The target is a bacterial tRNA-binding protein, or possibly a single domain of it. The site is a largely hydrophobic surface where several strands meet a helical stretch near the N-terminus, with polar side chains and lysines around it. The binder is a helical minibinder of 77 residues.

Target sequence: MESDKSTNFFELDIRVGKIIKAEIFEEAKKPAYKLTIDFGDLIGTKKTSAQITNYKLDELQEKPCIAVINLGNKQIGPFMSECLVLGSIAENGDVLLLQPSNKAELGDKVS

Starting binder: SRERAIREIVEAARAIPGISEENLELLEQLIREGKMSVRAGRSAVAFARQWLDYDGDPESADLAFLAMMLFYYRASQ

Predicted structure:
Amino acid sequence: MESDKSTNFFELDIRVGKIIKAEIFEEAKKPAYKLTIDFGDLIGTKKTSAQITNYKLDELQEKPCIAVINLGNKQIGPFMSECLVLGSIAENGDVLLLQPSNKAELGDKVS
Amino acid sequence: SRERAIREIVEAARAIPGISEENLELLEQLIREGKMSVRAGRSAVAFARQWLDYDGDPESADLAFLAMMLFYYRASQ
């Protein structure tokens, strides 16, 4: 069923968001946080998880991020993931969150 | 050589369970056409591998791979 996966390269919807809540994902198999991300008034908030425990919880508060919002929902244990936060991988394995321009606004498209 | 780098990147991506043949071909095409750098390709592969290691779901790895390729493609336009 490739038709249910939005596999068309240009159909992925990448947006600027802001992390408004981060908490330890105790049920995850590996260290991770659950995130609530604000994408602005039209899109609203979405939840996800990410292996970004290299960040302190308080430094994630209000932190800008870039995420794909149209992949559908995925159940991860008791948690429903609604978007995919993007990052680069440092040589030590840390996930480094991609950051939008200082001038970007919530919900802006990456196009 | 550039050709060796491309083959190494594609084979690194192929080694990740779940990466679709369509997305492997897309990676190679974007790099050969100059629409994505070799460095960006390596970054996309690394992100996909990290996701497979995280949740163990091959479909998540392939989607992460596709998402990063799109990000780098748009950044280069």

All structures and outcomes here are computed predictions, not measurements. Each mutant is made from the incumbent, the best design so far, and compared with it. Swaps are always in the binder, which starts out meeting the target mainly through helices 3 and 4.

The first mutant is M36I/S43N. Loop residue M36 has no stable contact with the target, while S43, on helix 3, only grazes target S88. Set against the starting design, the mutant is predicted to bind better, and it becomes the incumbent. I36 remains out of contact, but N43 rests on target S88 and hydrogen-bonds to the backbone of target I89, which binder F47 now touches too. The longer amide probably reaches the strand more easily than serine, though neither swap is tested alone.

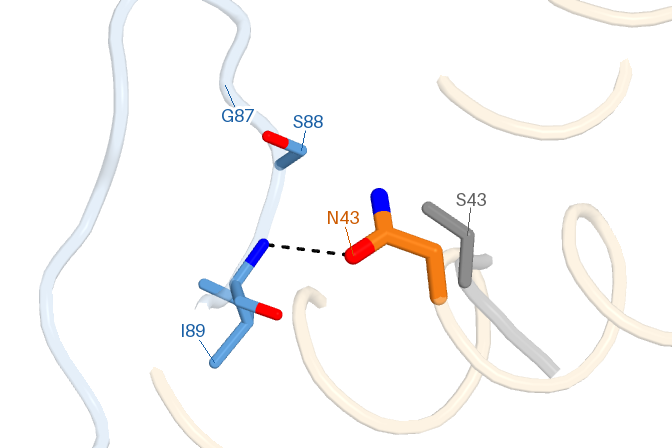
S43N beside target G87, S88 and I89, with the old side chain gray, the new one orange and target residues blue. The close-ups each come from a single predicted structure, whose polar contacts are dashed; a bond that most other predictions lack is treated as absent in the text.

In L26F/M68Y, the helix 2 leucine being replaced touches target F9, and the helix 4 methionine lies against target L86 and L98. Predicted engagement is greatly reduced, so the incumbent stays. The mutant cannot be placed reliably on the target. Either aromatic ring may be too bulky for the space its predecessor fills.

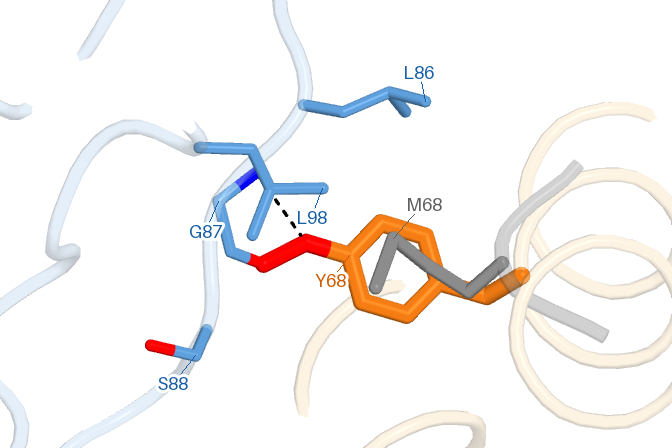
M68Y with target L86, G87, S88 and L98.

W51R replaces a helix 3 tryptophan that leans on target L84. This mutant is predicted to bind more tightly, and the swap is carried forward. Arginine still touches target L84, presumably through its aliphatic stem, while binder Q50 loses its packing against target V95. The indole appears dispensable, but these contacts do not explain the gain.

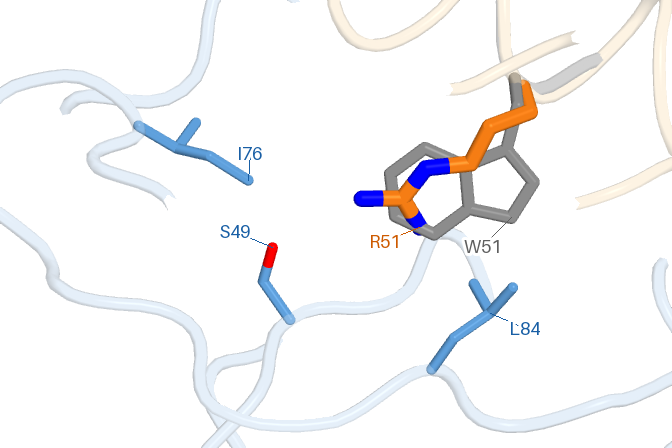
W51R with target S49, I76 and L84.

Y54N/A67E changes both main helices. Y54, on helix 3, lies against target A32 and Q51 and hydrogen-bonds to target S49; A67, on helix 4, just brushes target L12, I14, V68, L84 and L86. This form is modelled to grip far less tightly and is dropped. No dependable bound structure emerges. Burying a carboxylate among hydrophobic side chains is probably costly, and losing the tyrosine ring may add to the cost.

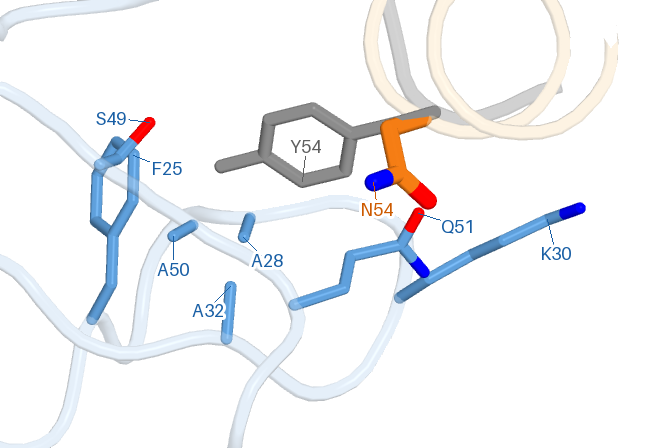
Y54N laid onto the earlier design's pose, near target F25, A32, S49 and Q51.

L70W enlarges a helix 4 leucine that sits against target F9, L12 and I14. Computed binding comes out far weaker than for the incumbent, so leucine stays. Tryptophan touches the same residues, but binder Y73 loses its contact with target F10, and binder R74 and N43 lose hydrogen bonds to the target backbone at F10 and G87, respectively. The large ring seems to prop the binder away from the surface.

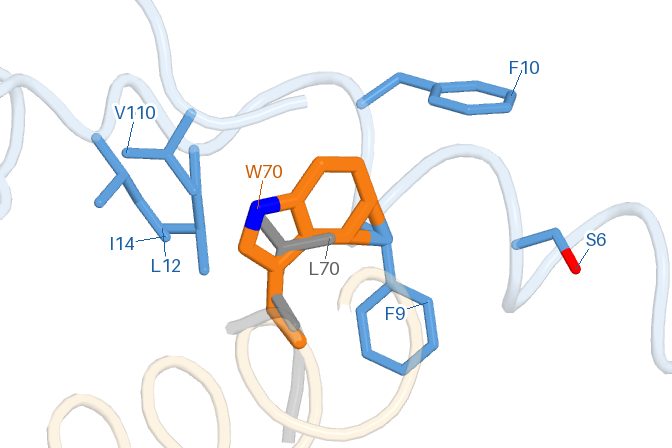
L70W among target F9, F10, L12 and I14.

S60Y/F71Q alters helix 4, where S60 skims target K74 and F71 nestles against target I66, L98 and V110. Set against the incumbent, its predicted binding is about the same, and it is not adopted. Y60 lies on target L71 and K74, Q71 contacts target I66, L86 and L98, and binder R74 loses its hydrogen bond to the backbone of target F10. Both swaps may be tolerated, or a gain from one may hide a loss from the other.

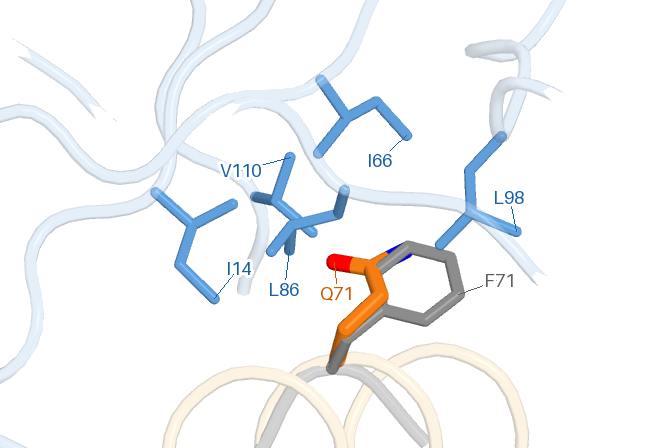
F71Q with target I14, I66, L86, L98 and V110.

In F47Y/A67V, the original helix 3 phenylalanine covers target L84, L86, G87 and I89, and the alanine lightly meets the hydrophobic patch around target V68. Predicted engagement falls sharply, and the incumbent stands. There is no trustworthy pose to inspect. Adding a hydroxyl and branching an alanine are modest changes, which suggests that at least one of these positions has little room to spare.

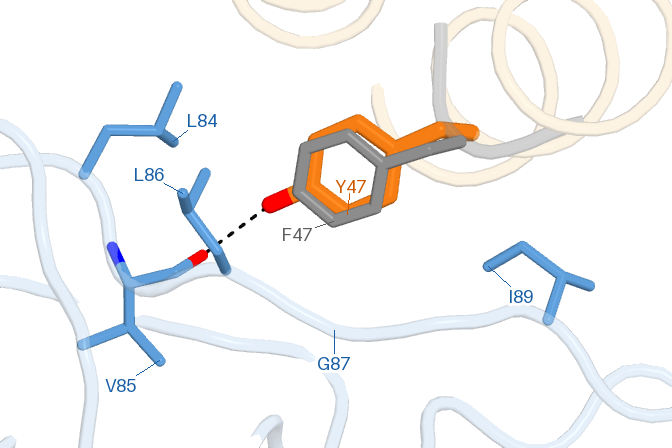
F47Y beside target L84, V85, L86, G87 and I89.

L66F/A67M changes neighbors on helix 4: L66 touches target T7, F9 and L12, and A67 grazes target L12, I14 and nearby strand residues. The mutant is expected to bind far more loosely and is set aside. Its position on the target is uncertain. Both side chains grow, so crowding is a plausible cause even though both remain hydrophobic.

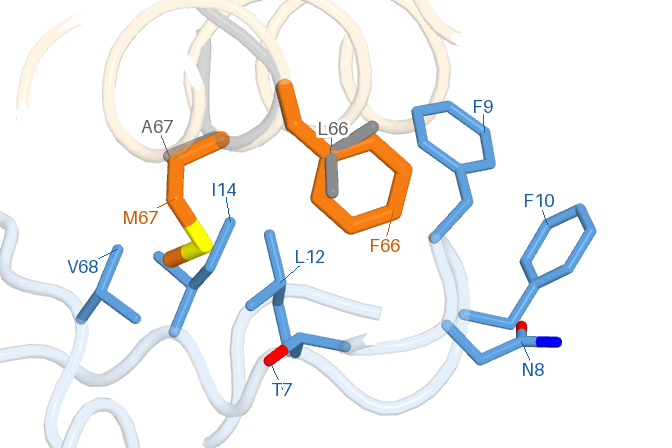
L66F/A67M laid onto the earlier design's pose, near target T7, F9, L12, I14 and V68.

A46I/F47I puts isoleucines on helix 3, in place of an alanine touching target I89 and the phenylalanine spanning target L84 to I89. The predicted grip is much weaker, and neither swap is kept. No convincing complex is modelled. Isoleucine branches close to the backbone, so it may crowd position 46 or substitute poorly for the flat ring at 47.

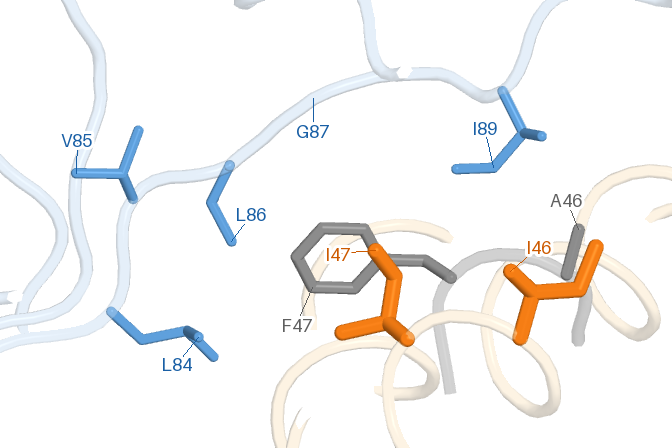
A46I/F47I with target L84, L86, G87 and I89.

Y54H/M69L replaces the tyrosine that meets target A32, S49 and Q51, and a helix 4 methionine touching target F9. Predicted binding comes out about equal, leaving the incumbent in place. H54 keeps the hydrogen bond to target S49 and packs against target F25, S49 and Q51, while L69 makes no lasting contact. Binder Q50 and R51 gain hydrogen bonds, but binder L26 and L66 leave target F9, and binder D53 loses its backbone bond to target K30. The gains and losses may cancel.

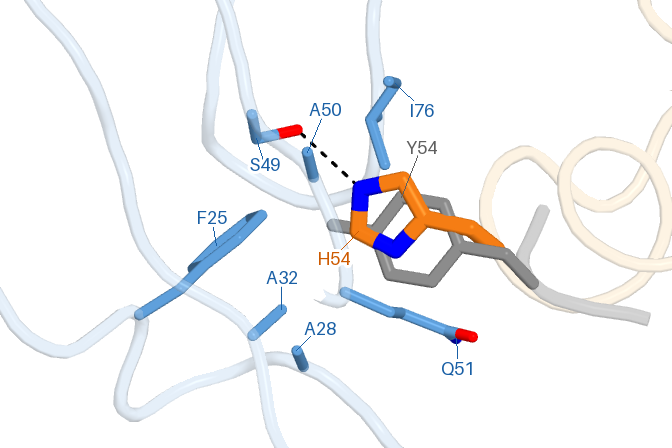
Y54H among target F25, A32, S49 and Q51.

F47D/Y72R exchanges the ring lying over target L84, L86, G87 and I89, along with a helix 4 tyrosine that scarcely reaches target S88. Set against the incumbent, its predicted binding is far inferior, and it is discarded. With no reliable pose, the cause must be inferred: aspartate would remove a broad nonpolar contact and put a charge in its place. The arginine may also contribute.

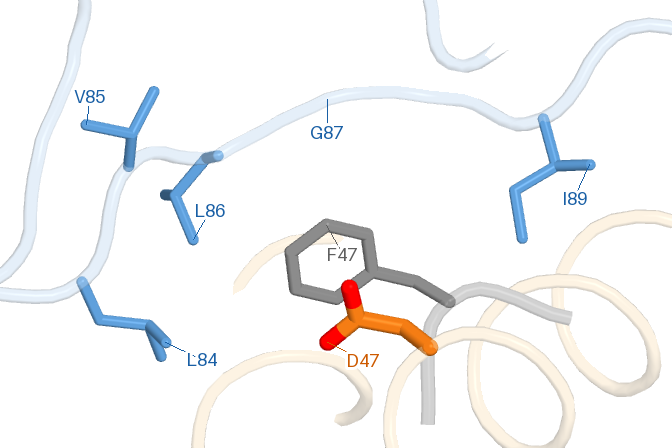
F47D beside target L84, V85, L86, G87 and I89.

D57F replaces a loop aspartate that forms a salt bridge with target K74. Predicted engagement is reduced, so aspartate stays. Phenylalanine finds no steady partner, and binder N43 loses its hydrogen bond to the backbone of target G87. Binder Q50 gains contacts with target Q51, I89 and V95, but these apparently cannot make up for losing the charge pair and the hydrogen bond.

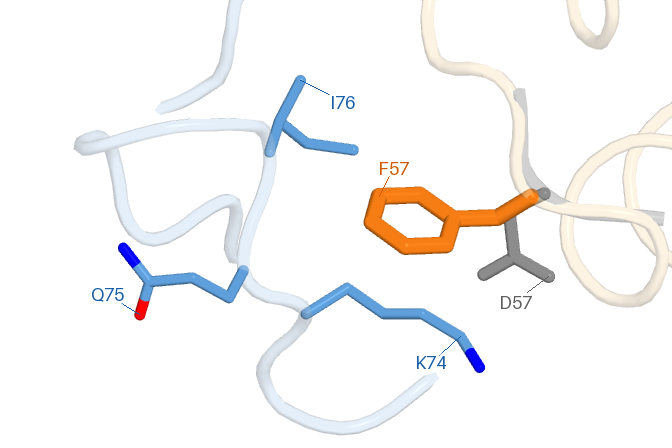
D57F near target K74, Q75 and I76.

F71M/R74Y changes the far end of helix 4. F71 contacts target I66, L98 and V110, while R74 hydrogen-bonds to the target backbone at F10 and V110 and lies along target V110 and S111. The mutant is predicted to bind much like the incumbent, which is retained. M71 reaches target I14, L86, L98 and V110, and Y74 rests against target F10, V110 and S111. Nonpolar packing may be compensating for the arginine's lost hydrogen bonds.

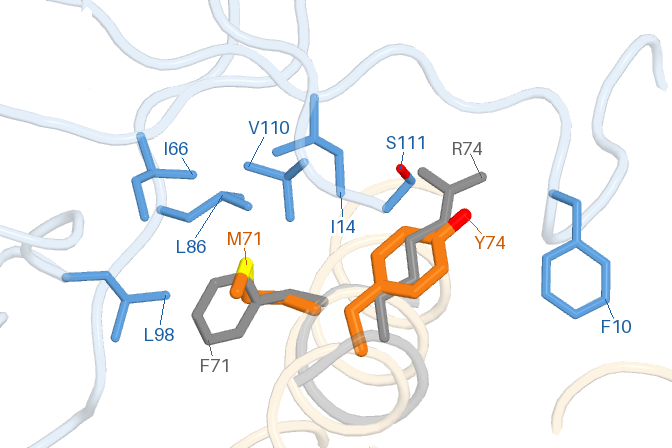
F71M/R74Y with target F10, I14, L86, L98, V110 and S111.

L26Q/F47L swaps the leucine beside target F9 and the phenylalanine over target L84 to I89. This form is modelled to grip far less tightly and is not kept. It settles into no clear binding arrangement. Leucine may cover the strand less fully than a ring does, and polar glutamine may be a poor neighbor for target F9; the effects cannot be separated.

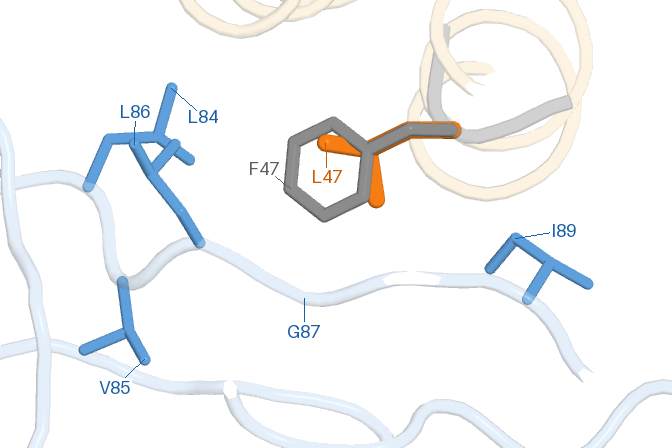
F47L with target L84, L86, G87 and I89.

In Q50F/M69W, the helix 3 glutamine being replaced only brushes target Q51, I89, G93 and V95, and the methionine touches target F9. Computed binding comes out weaker, and the incumbent holds. F50 packs against target Q51, I89 and V95, but W69 has no stable contact, and binder N43 loses its packing on target S88 and its bonds to the target backbone at G87 and I89. Added bulk may buy local contact at the expense of that polar anchor.

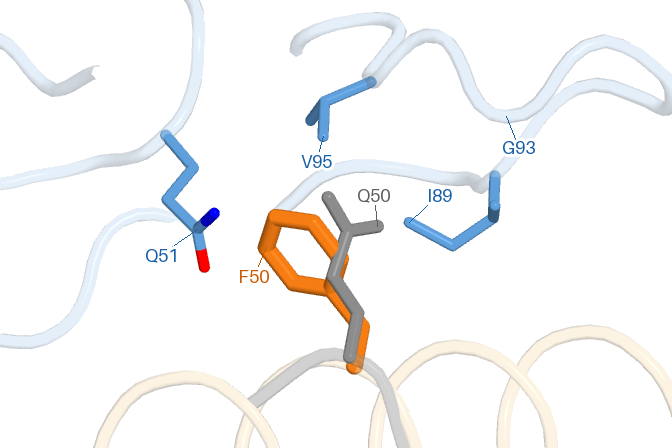
Q50F among target Q51, I89, G93 and V95.

L66M/L70A replaces leucines a turn apart on helix 4: L66 meets target T7, F9 and L12, and L70 meets target F9, L12 and I14. Set against the incumbent, its predicted binding is superior, and both swaps are carried forward. M66 lies on target N8, F9 and L12, while A70 touches only target F9. Binder F71 gains target L86 and binder R74 gains target I14, although binder R51 eases off target L84 and binder D53 loses its bond to target K30. A smaller residue beside a flexible one may let the helix seat better, but neither can be credited alone.

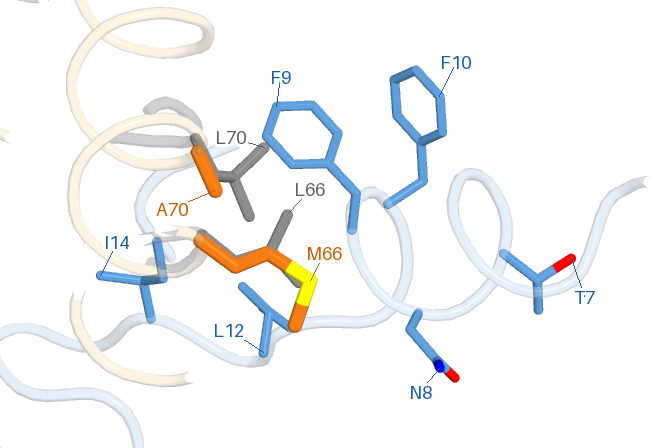
L66M/L70A with target T7, N8, F9, L12 and I14.

R51F puts a ring where the arginine now barely reaches target S49 and L84. Predicted engagement is comparable to the incumbent's, so arginine remains. F51 rests on target L84, and binder D55 gains a salt bridge with target K74. Since tryptophan also touches target L84 from this position, that contact seems not to decide the ranking.

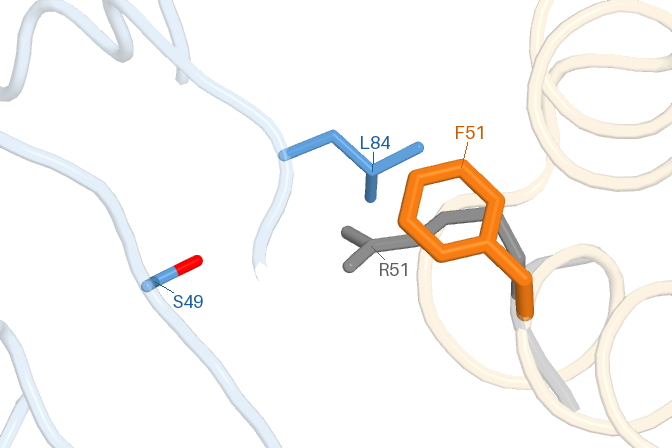
R51F beside target S49 and L84.

A67L/A70F enlarges the alanine that skims target L12, I14, V68, L84 and L86, and the one touching target F9. The mutant is predicted to bind far more loosely and is rejected. No bound pose can be assigned with confidence. Overfilling this face of helix 4 is the likely reason, consistent with the other mutants that enlarge either position.

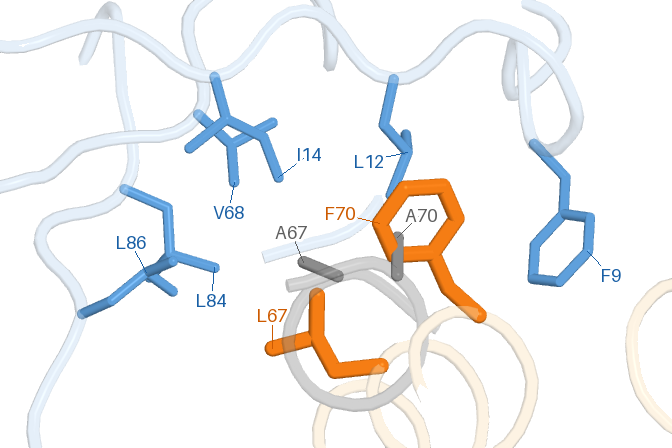
A67L/A70F with target F9, L12, I14, V68, L84 and L86.

The best design overall is M36I/S43N/W51R/L66M/L70A. It is predicted to bind far better than the start, and its interface is modelled with confidence.

Final binder: SRERAIREIVEAARAIPGISEENLELLEQLIREGKISVRAGRNAVAFARQRLDYDGDPESADLAFMAMMAFYYRASQ

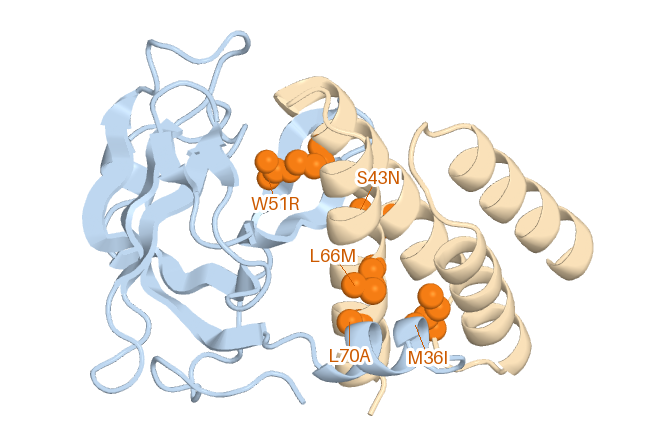
The whole final complex, with the target pale blue, the binder pale orange and the side chains that differ from the start as orange spheres.

Against this target, the predictions favor a close hydrophobic fit over added bulk. They favor phenylalanine at binder position 47, across target L84 to I89, and alanines at 67 and 70, with flexible methionine at 66. Every mutant that changes F47 or A67 fares far worse, although each carries a second swap; the cost of bulk at 70 is seen in isolation. Binder L26, L30 and Y73 surround target F9, while binder M68 and F71 cover target L86.

Around that core, the predictions favor polar side chains with specific partners: asparagine at 43 for the backbone of target G87 and I89, a hydrogen-bonding ring at 54 for target S49, and aspartate at 57 for target K74. Binder R74 also bonds to the target backbone, though positions 71 and 74 accept alternatives in the pairs tried, and position 51 does about as well with phenylalanine as with arginine, which outranks tryptophan. The changes to avoid are charge at 47 or 67, larger side chains at 67 or 70, loss of the salt bridge at 57, and extra bulk that disturbs the hydrogen bonds to the target backbone.